# Swaps in a nanobody against an ABM domain-containing protein

A histidine on a β-strand, a polar ring among hydrophobic side chains, marks the binding site on this ABM domain-containing protein from Actinomycetota. The binder is a 124-residue nanobody, numbered sequentially along the chain and not by an antibody scheme. All structures and outcomes here are computed predictions, not measurements.

Target sequence: MAVIETHTFRLRAGADEEAFLQTDKLVQTAFIANQPGFVRRTTARGIDREWIVIVLWRSDADATAAAAVPHDSVAAFAGFTEAVATKRYTTLD

Starting nanobody: EVQLVESGGGLVQPGGSLRLSCAASGRTDGIDLEGWYRQAPGKGRELVAGIAVRVGKTGYADSVKGRFTISRDNAKNTLYLQMNSLRPEDTAVYYCAFADGRSSSRWGGGWDYWGQGTLVTVSS

Modelled complex:
């Protein structure tokens, strides 16, 4: 069953948004696009420094396996964020 | 409510090997992500190896691929890191960490449970 994974977070106070967006692009191009079972990823800006990243995976196992893989771009991304919450949803088709 | 205790660190010469162990106790239901982080002096903590335990899939940082192997013993509830061909740049405090991959954040939070760390020094 395909799954949607959401990552909500705030940028740390004083974070450079342009540098964050460059890092977000690097996560997409250098890491997540190459992960087995990856389908689609979207990053969206909210209000009050809030953001969401939405990832569609072909399976729950693919999403968890990707979380097990170290990558410098993911570590750099993490350095911009605080108050992170992750949820997974099973698609209905 | 999960306690993690690392062991197996020490002083080793370049080219040598060490095997780290992480004994887990307490409730581990819901845990499906296990891994090893390291922190060198003056640097941030980095994930070096991880395992998605339900499917047995592993991942490694490029700097350790081919030299380090993560594994687990389900009966002993113990996670291992076999470190071969050690280099001075592998010197760090090594931490095991466990997470519920469905709610854990790799994007900004780190994992849910951590050990106290075991020091590995690679030096001639």
């Amino acid at each position: 069953m395909a799954v949607i994974e959401t990552h909500t977070f705030r940028l740390r106070a004083g974070a450079d948004e342009e540098a964050f967006l460059q890092t977000d692009k690097l996560v997409q191009t250098a890491f997540i696009a190459n992960q087995p079972g990856f389908v689609r990823r979207t990053t969206a800006r909210g209000i009050d420094r809030e953001w969401i990243v939405i990832v569609l995976w072909r399976s729950d196992a693919d999403a968890t396996a990707a979380a097990a893989v170290p990558h410098d771009s993911v570590a750099a991304f993490a350095g911009f964020t605080e108050a992170v919450a992750t949820k997974r949803y099973t698609t209905l088709d | 409510e999960v306690q993690l205790v690392e062991s197996g660190g020490g002083l080793v010469q370049p080219g040598g090997s060490l095997r780290l162990s992480c004994a887990a106790s307490g409730r581990t239901d819901g845990i499906d992500l296990e891994g090893w982080y390291r922190q060198a002096p003056g640097k941030g903590r980095e994930l070096v190896a991880g395992i998605a335990v339900r499917v047995g899939k592993t991942g490694y940082a490029d700097s350790v691929k081919g030299r380090f192997t993560i594994s687990r013993d389900n009966a002993k509830n113990t996670l291992y890191l076999q470190m071969n061909s050690l280099r001075p740049e592998d010197t760090a405090v090594y931490y095991c960490a466990f997470a519920d991959g469905r709610s854990s954040s790799r994007w900004g939070g780190g994992w849910d449970y951590w050990g106290q760390g075991t020091l590995v020094t690679v030096s001639s």

At the start, Trp107 in the binder's CDR3 hydrogen-bonds to that histidine, target His7, and lies against target Val27, Ile32, Val74 and Phe77. CDR1 and CDR2 cover the target helix running from Asp60 to Ala68. Each mutant is built on and compared with the working design, the best one so far.

## D32L, S103Q and S105Y

Together, D32L, S103Q and S105Y badly hurt predicted binding. Binder Asp32 in CDR1 and Ser103 in CDR3 only graze target Thr64 and Thr86, respectively, while binder Ser105 rests on target Val84. The mutant has no reliable pose, so no single swap can be blamed. The starting nanobody remains the working design.

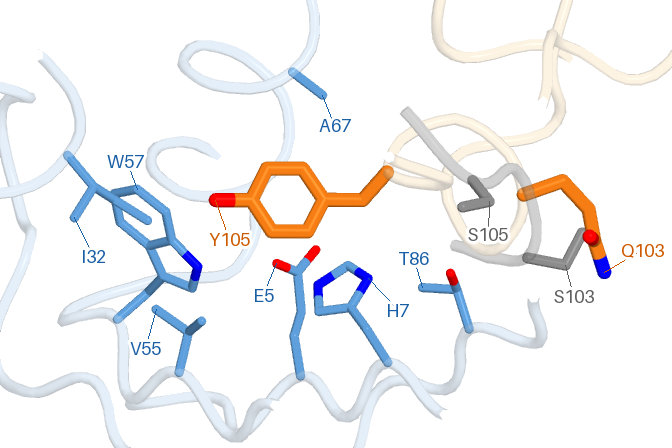
S105Y and S103Q near target His7, Trp57 and Thr86, with old side chains gray, new ones orange and target residues blue. In every panel, a dashed line is a polar contact in that particular model; the description keeps to bonds found in a majority of the models.

## G50A

As far as predicted binding goes, G50A is strongly detrimental. In CDR2, the added methyl group turns a light touch on target Ala68 into packing. Binder Val55 also settles on target Ala61, but binder Ser105 leaves target Val84. The contacts do not explain so large a drop, though there may be too little room for a side chain here. Gly50 stays.

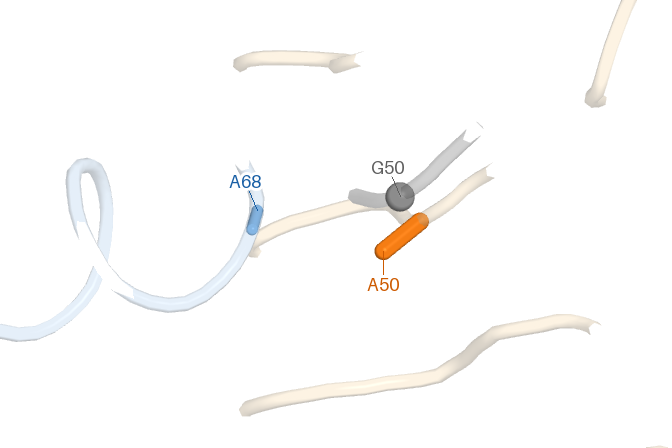
G50A beside target Ala68.

## G59H, W107I and G108Y

The computed effect of G59H, W107I and G108Y is sharply reduced target engagement. The mutant cannot be placed on the target with confidence. Isoleucine lacks the broad ring and the NH that Trp107 offers target His7. Bulky rings also replace glycines near target Pro70 (from CDR2) and target Val84 (from CDR3). Lost packing or crowding could be responsible, and none of the swaps is kept.

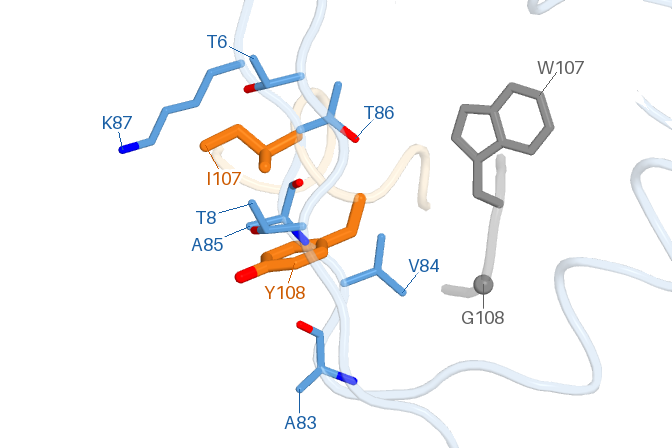
W107I and G108Y, with the mutant laid onto the earlier pose, near target Thr6, Thr8, Val84 and Thr86.

## L33V

L33V renders the binder much less potent in the prediction. Leu33 in CDR1 spans Thr64, Ala67 and Ala68 on the target helix, and the shorter valine gives up Thr64. CDR3 also loses its hydrogen bond and packing with target Arg88, along with packing on target Val84. Leucine's reach may therefore help seat both loops, and it stays.

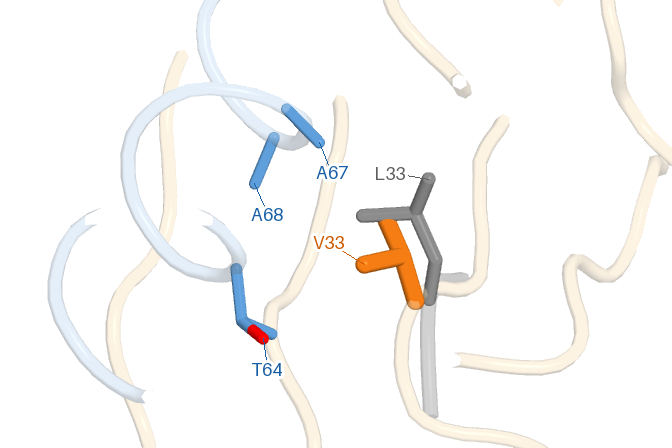
L33V against target Thr64, Ala67 and Ala68.

## S104Y

When it comes to S104Y, modelled binding gets better. Ser104 in CDR3 only brushes target Thr86, whereas tyrosine lies against target Ala67. Nearby, binder Ser105 trades target Val84 for a hydrogen bond to target His7, and binder Arg106 and Trp107 gain packing on target Val74 and Val53, respectively. The larger side chain probably fills spare room and helps the loop settle. S104Y joins the working design.

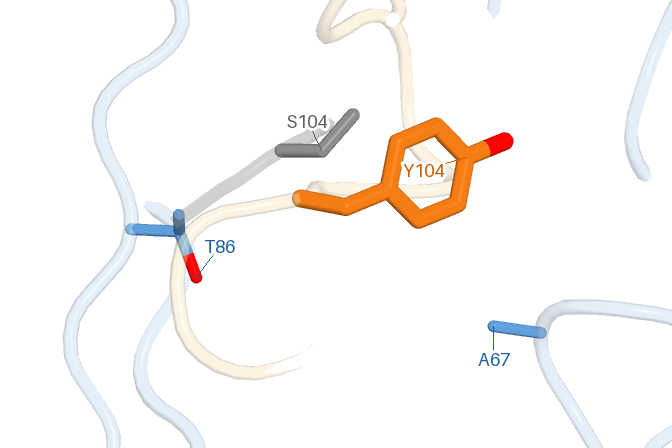
S104Y with target Ala67 and Thr86.

## G108M

Predicted affinity following G108M turns out far lower. Methionine in CDR3 presses against target Phe77, Ala78 and Val84, where glycine makes little contact. However, binder Ser105 loses its hydrogen bond to target His7, and binder Arg102 stops packing on target Arg88. Binder Arg106 leaves target Val74 and comes close to that same positively charged Arg88. In this loop, the new packing seems to cost the neighbours more than it adds, and the mutant is set aside.

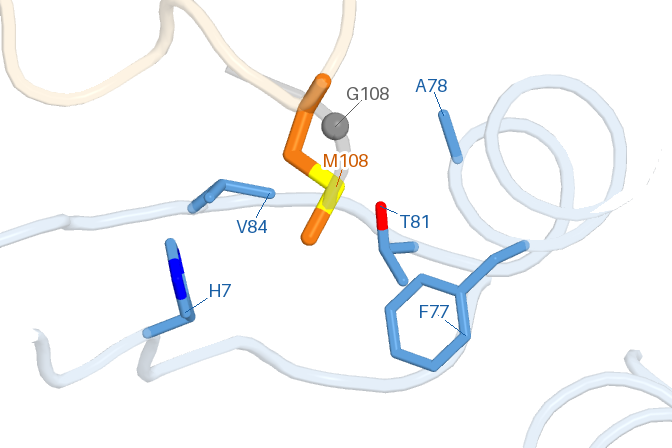
G108M among target His7, Phe77, Ala78 and Val84.

## S105T, R106S and G108M

Consider S105T, R106S and G108M together: they help predicted binding, and all three are carried forward. The pose shifts. Thr105 makes a backbone hydrogen bond to target Arg88, replacing serine's bond to target His7. Ser106 makes only light contacts, giving up arginine's packing and its salt bridge to target Glu5. Met108 lies on target His7, Phe77 and Val84, and binder Tyr104 gains target Lys87 and Arg88.

Since G108M alone is harmful, its effect appears to depend on its neighbours. Removing the long, charged Arg106 may let the loop accommodate methionine, but no mutant isolates that swap.

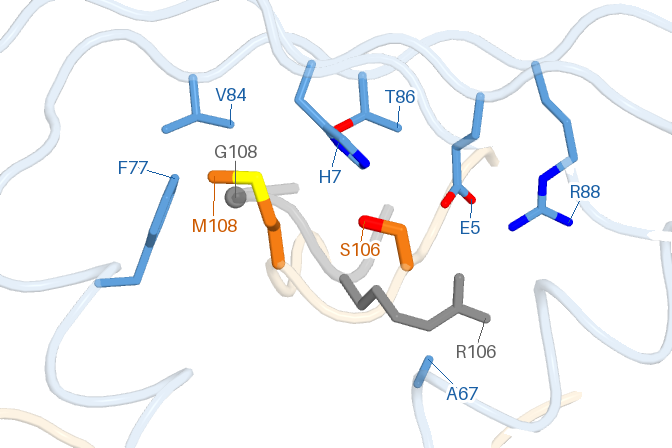
R106S and G108M, with the old binder laid onto the new pose, near target Glu5, His7, Phe77 and Arg88.

## V55L

For modelled binding, V55L is beneficial. Valine in CDR2 hardly reaches target Ala61, near the start of the helix, while leucine packs against it. An unfavorable approach between binder Asp32 and target Asp60 also disappears. The extra carbon plausibly closes a small nonpolar gap, and Leu55 enters the working design.

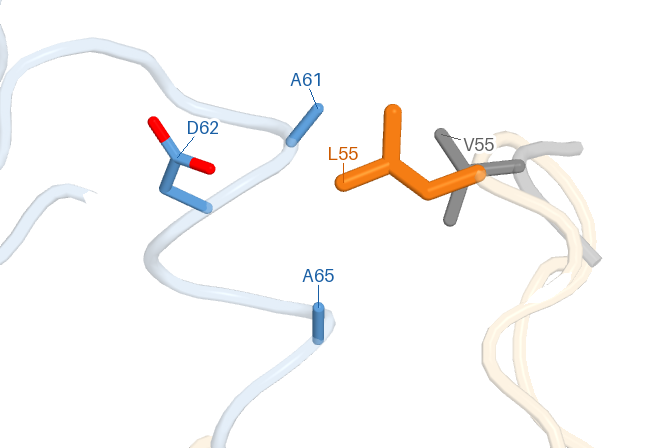
V55L beside target Ala61, Asp62 and Ala65.

## G30S, E34M and A99S

With G30S, E34M and A99S, predicted target engagement improves on the working design. Binder positions 30 and 34 are in CDR1 and position 99 is in CDR3. None keeps a consistent contact with the target before or after, so contacts do not explain the gain. An effect on the nanobody's own packing or loop shape is possible. All three are kept.

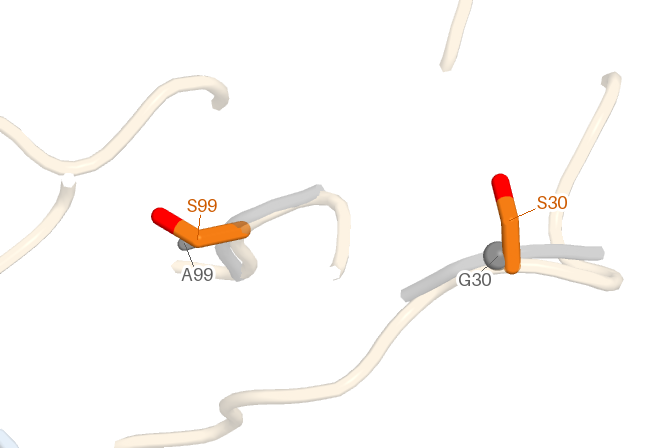
G30S and A99S, with no target residue close enough to be drawn.

## L55G, M108G and W111Y

L55G, M108G and W111Y leave a binder expected to be far less potent. The glycines remove the packing of Leu55 on target Ala61 and of Met108 on target His7, Phe77 and Val84. Either ring at CDR3 position 111 only skims target Ala67. CDR2 picks up other contacts along the helix, including a backbone hydrogen bond from binder Gly50 to target Ala68, but these apparently cannot offset the missing side chains. The working design is unchanged.

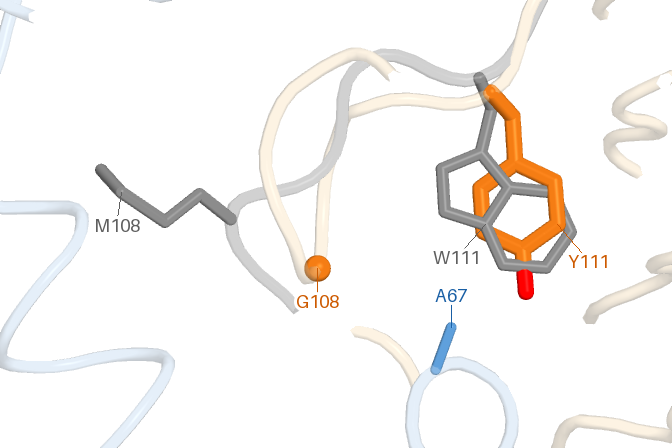
M108G and W111Y, with the old binder laid onto the new pose and target Ala67 drawn.

## W107H

With W107H, predicted binding gets worse. In the working design, Trp107 hydrogen-bonds to target His7 and nestles among target Val27, Phe31, Ile32, Ala66, Val74 and Phe77. Histidine retains only Phe31, Ala66 and Val74. Its smaller, more polar ring probably underfills this hydrophobic pocket, and Trp107 stays.

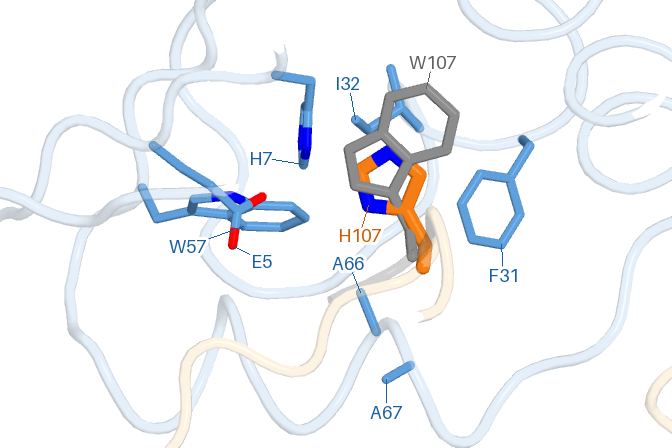
W107H among target His7, Phe31, Ile32 and Ala66.

## I51V, R54F and W107Y

Computed affinity after I51V, R54F and W107Y comes out lower. In CDR2, position 51 grazes target Ala68 either way. Phe54 still touches target Ala61 but cannot make arginine's salt bridge to target Asp60 or its hydrogen bond to target Thr64. Tyr107 keeps much of the pocket, yet loses target Val27, Phe77 and the hydrogen bond to His7. Binder Met108 also slips off target Val84. Losses in either loop could account for the drop, and the swaps are discarded.

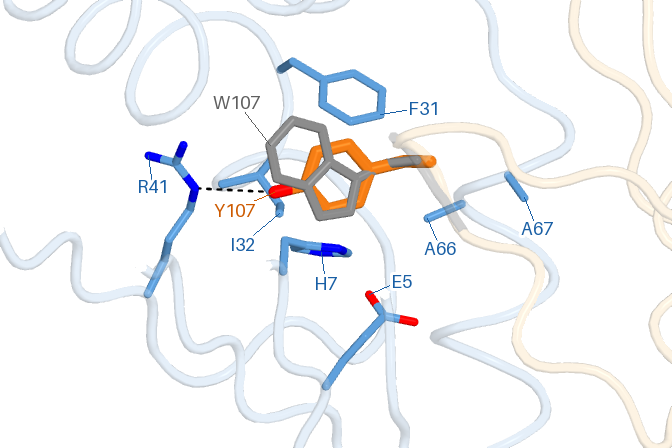
W107Y among target His7, Phe31, Ile32 and Ala66.

## S103D

Take S103D: it greatly hurts modelled binding. Ser103 in CDR3 lies at the edge of target Arg88, so a negative charge might look attractive. Yet aspartate only brushes target Thr86, Lys87 and Arg88 and forms no salt bridge, while binder Tyr104 loses its packing on Thr86 and Lys87. The swap may disturb its neighbour without finding a partner of its own. Ser103 is retained.

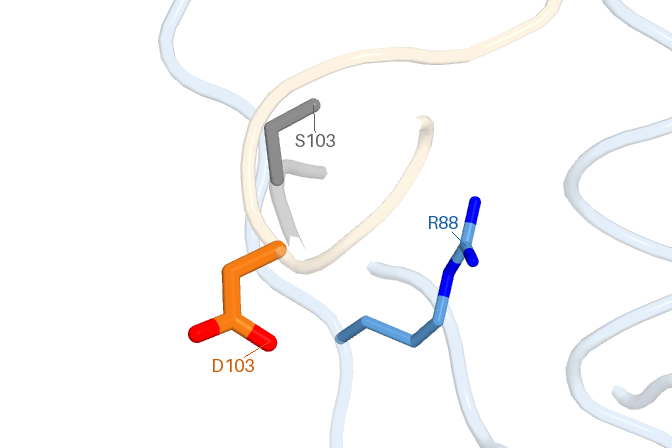
S103D near target Arg88, with the old binder laid onto the new pose.

## A52W, S106H and M108H

For predicted binding, the combination of A52W, S106H and M108H is highly detrimental. Beforehand, Ala52 in CDR2 sits against target Ala65, Ser106 lies near target Glu5 and His7, and Met108 covers target Phe77 and Val84. No dependable pose emerges for the mutant. Rings may crowd the two small positions, and histidine may suit the nonpolar patch poorly, but these causes cannot be separated. None of the swaps is adopted.

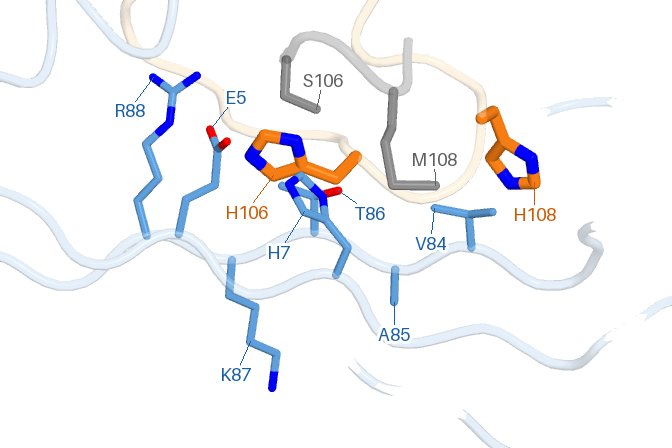
S106H and M108H, with the mutant laid onto the earlier pose, near target Glu5, His7, Val84 and Arg88.

## D32Y, Y104F and W107D

After D32Y, Y104F and W107D, modelled engagement falls far below that of the working design. The mutant's placement is too uncertain to read contacts from. D32Y adds bulk near target Thr64, and Y104F removes the hydroxyl from a ring lying along target Thr86 to Arg88. W107D offers a short, charged side chain to a hydrophobic pocket, which makes it the likeliest cause on chemical grounds, although it is not tested alone. The mutant is dropped.

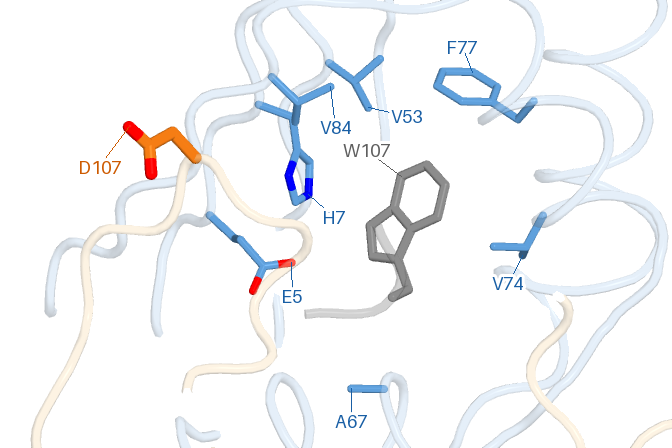
W107D, with the mutant laid onto the earlier pose, near target His7, Val74 and Phe77.

## L55I, K57S and G59W

L55I, K57S and G59W, all in CDR2, are predicted to render the binder much less potent. In the working design, Leu55 rests on target Ala61, Lys57 hydrogen-bonds to target Gln35, and Gly59 skims target Ala68, Val69 and Pro70. The mutant yields no trustworthy pose. Serine may be too short to reach Gln35 and tryptophan too large for glycine's place, but neither idea is tested separately. The working design stands.

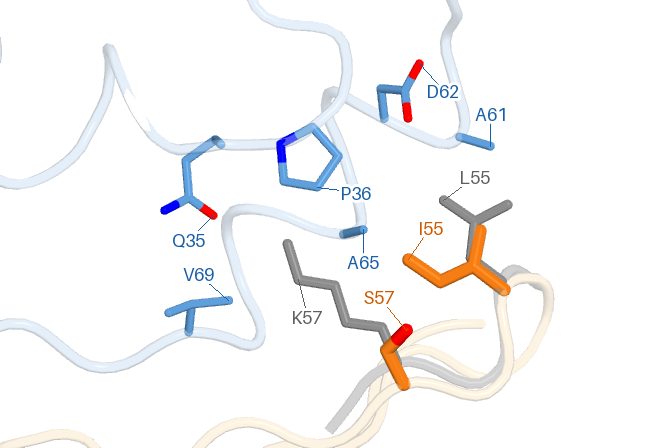
L55I and K57S, with the mutant laid onto the earlier pose, near target Gln35, Ala61 and Ala65.

## Y104R

When it comes to Y104R, predicted binding stays about where it is. Arginine keeps tyrosine's packing on target Thr86 and Lys87, though not on Arg88. Its long chain and flat end can apparently stand in for the ring, even beside positive target residues, which suggests that size matters more here than aromaticity. Tyr104 is kept.

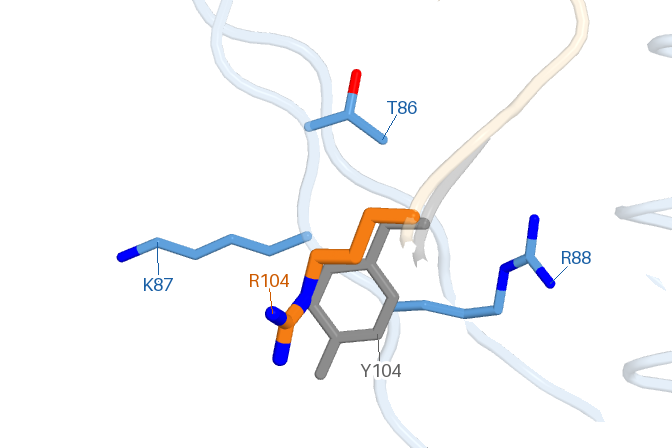
Y104R along target Thr86, Lys87 and Arg88.

## G101D

Expected affinity following G101D is essentially unchanged. Gly101 in CDR3 has only a glancing contact with target Asp60, and aspartate makes no lasting contact at all. The new side chain probably stays clear of the interface. The working design keeps Gly101.

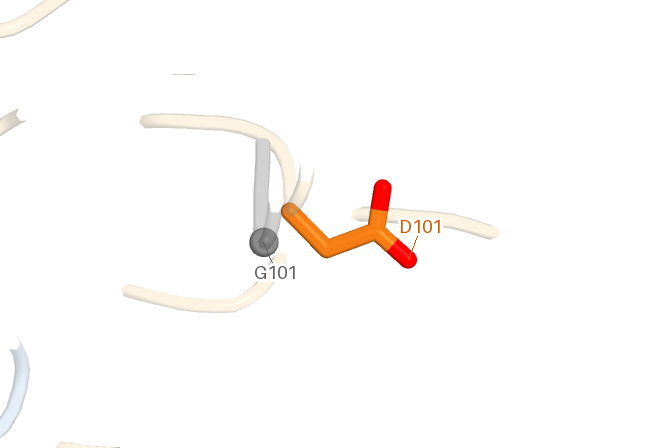
G101D, with no target residue near enough to be drawn.

## The resulting design

The best design overall carries G30S, E34M, V55L, A99S, S104Y, S105T, R106S and G108M. It is predicted to bind far better than the starting nanobody, and its interface is modelled with confidence.

Final sequence: EVQLVESGGGLVQPGGSLRLSCAASGRTDSIDLMGWYRQAPGKGRELVAGIAVRLGKTGYADSVKGRFTISRDNAKNTLYLQMNSLRPEDTAVYYCAFSDGRSYTSWMGGWDYWGQGTLVTVSS

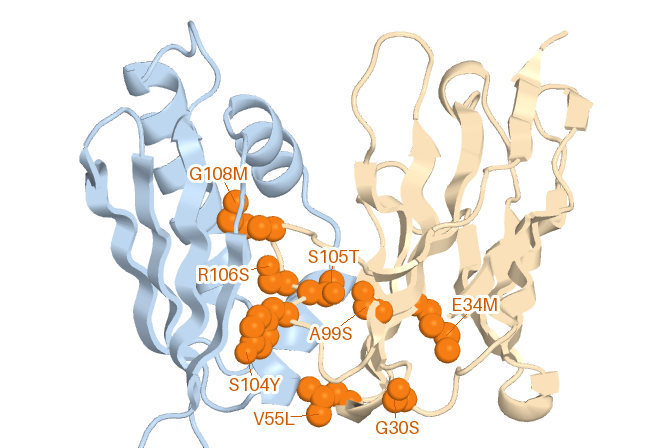
The whole final complex, with the target pale blue, the binder pale orange and side chains that differ from the start as orange spheres.

## What this target wants from a binder

The predictions favor tryptophan at binder position 107, where it fills the hydrophobic pocket and hydrogen-bonds to target His7. Every mutant that replaces it fares worse. They also favor a large side chain at binder position 104, tyrosine or arginine, along target Thr86 and Lys87. Binder Met108 covers target Phe77 and Val84, but is favored only in company with Thr105 and Ser106.

On the target helix, the predictions prefer leucine to valine at binder positions 33 and 55, and glycine to alanine at position 50. The best design also pairs binder Arg54 with target Asp60 and binder Lys57 with target Gln35, although neither is tested alone. Away from the interface, binder Ser30, Met34 and Ser99 are favored as a set.

The predictions argue against aspartate at binder position 103, despite the positive charges nearby, and against cutting positions 55 and 108 back to glycine together. Bulky rings at binder positions 52, 59, 105, 106 and 108 also look risky, though that evidence comes only from mutants with several swaps.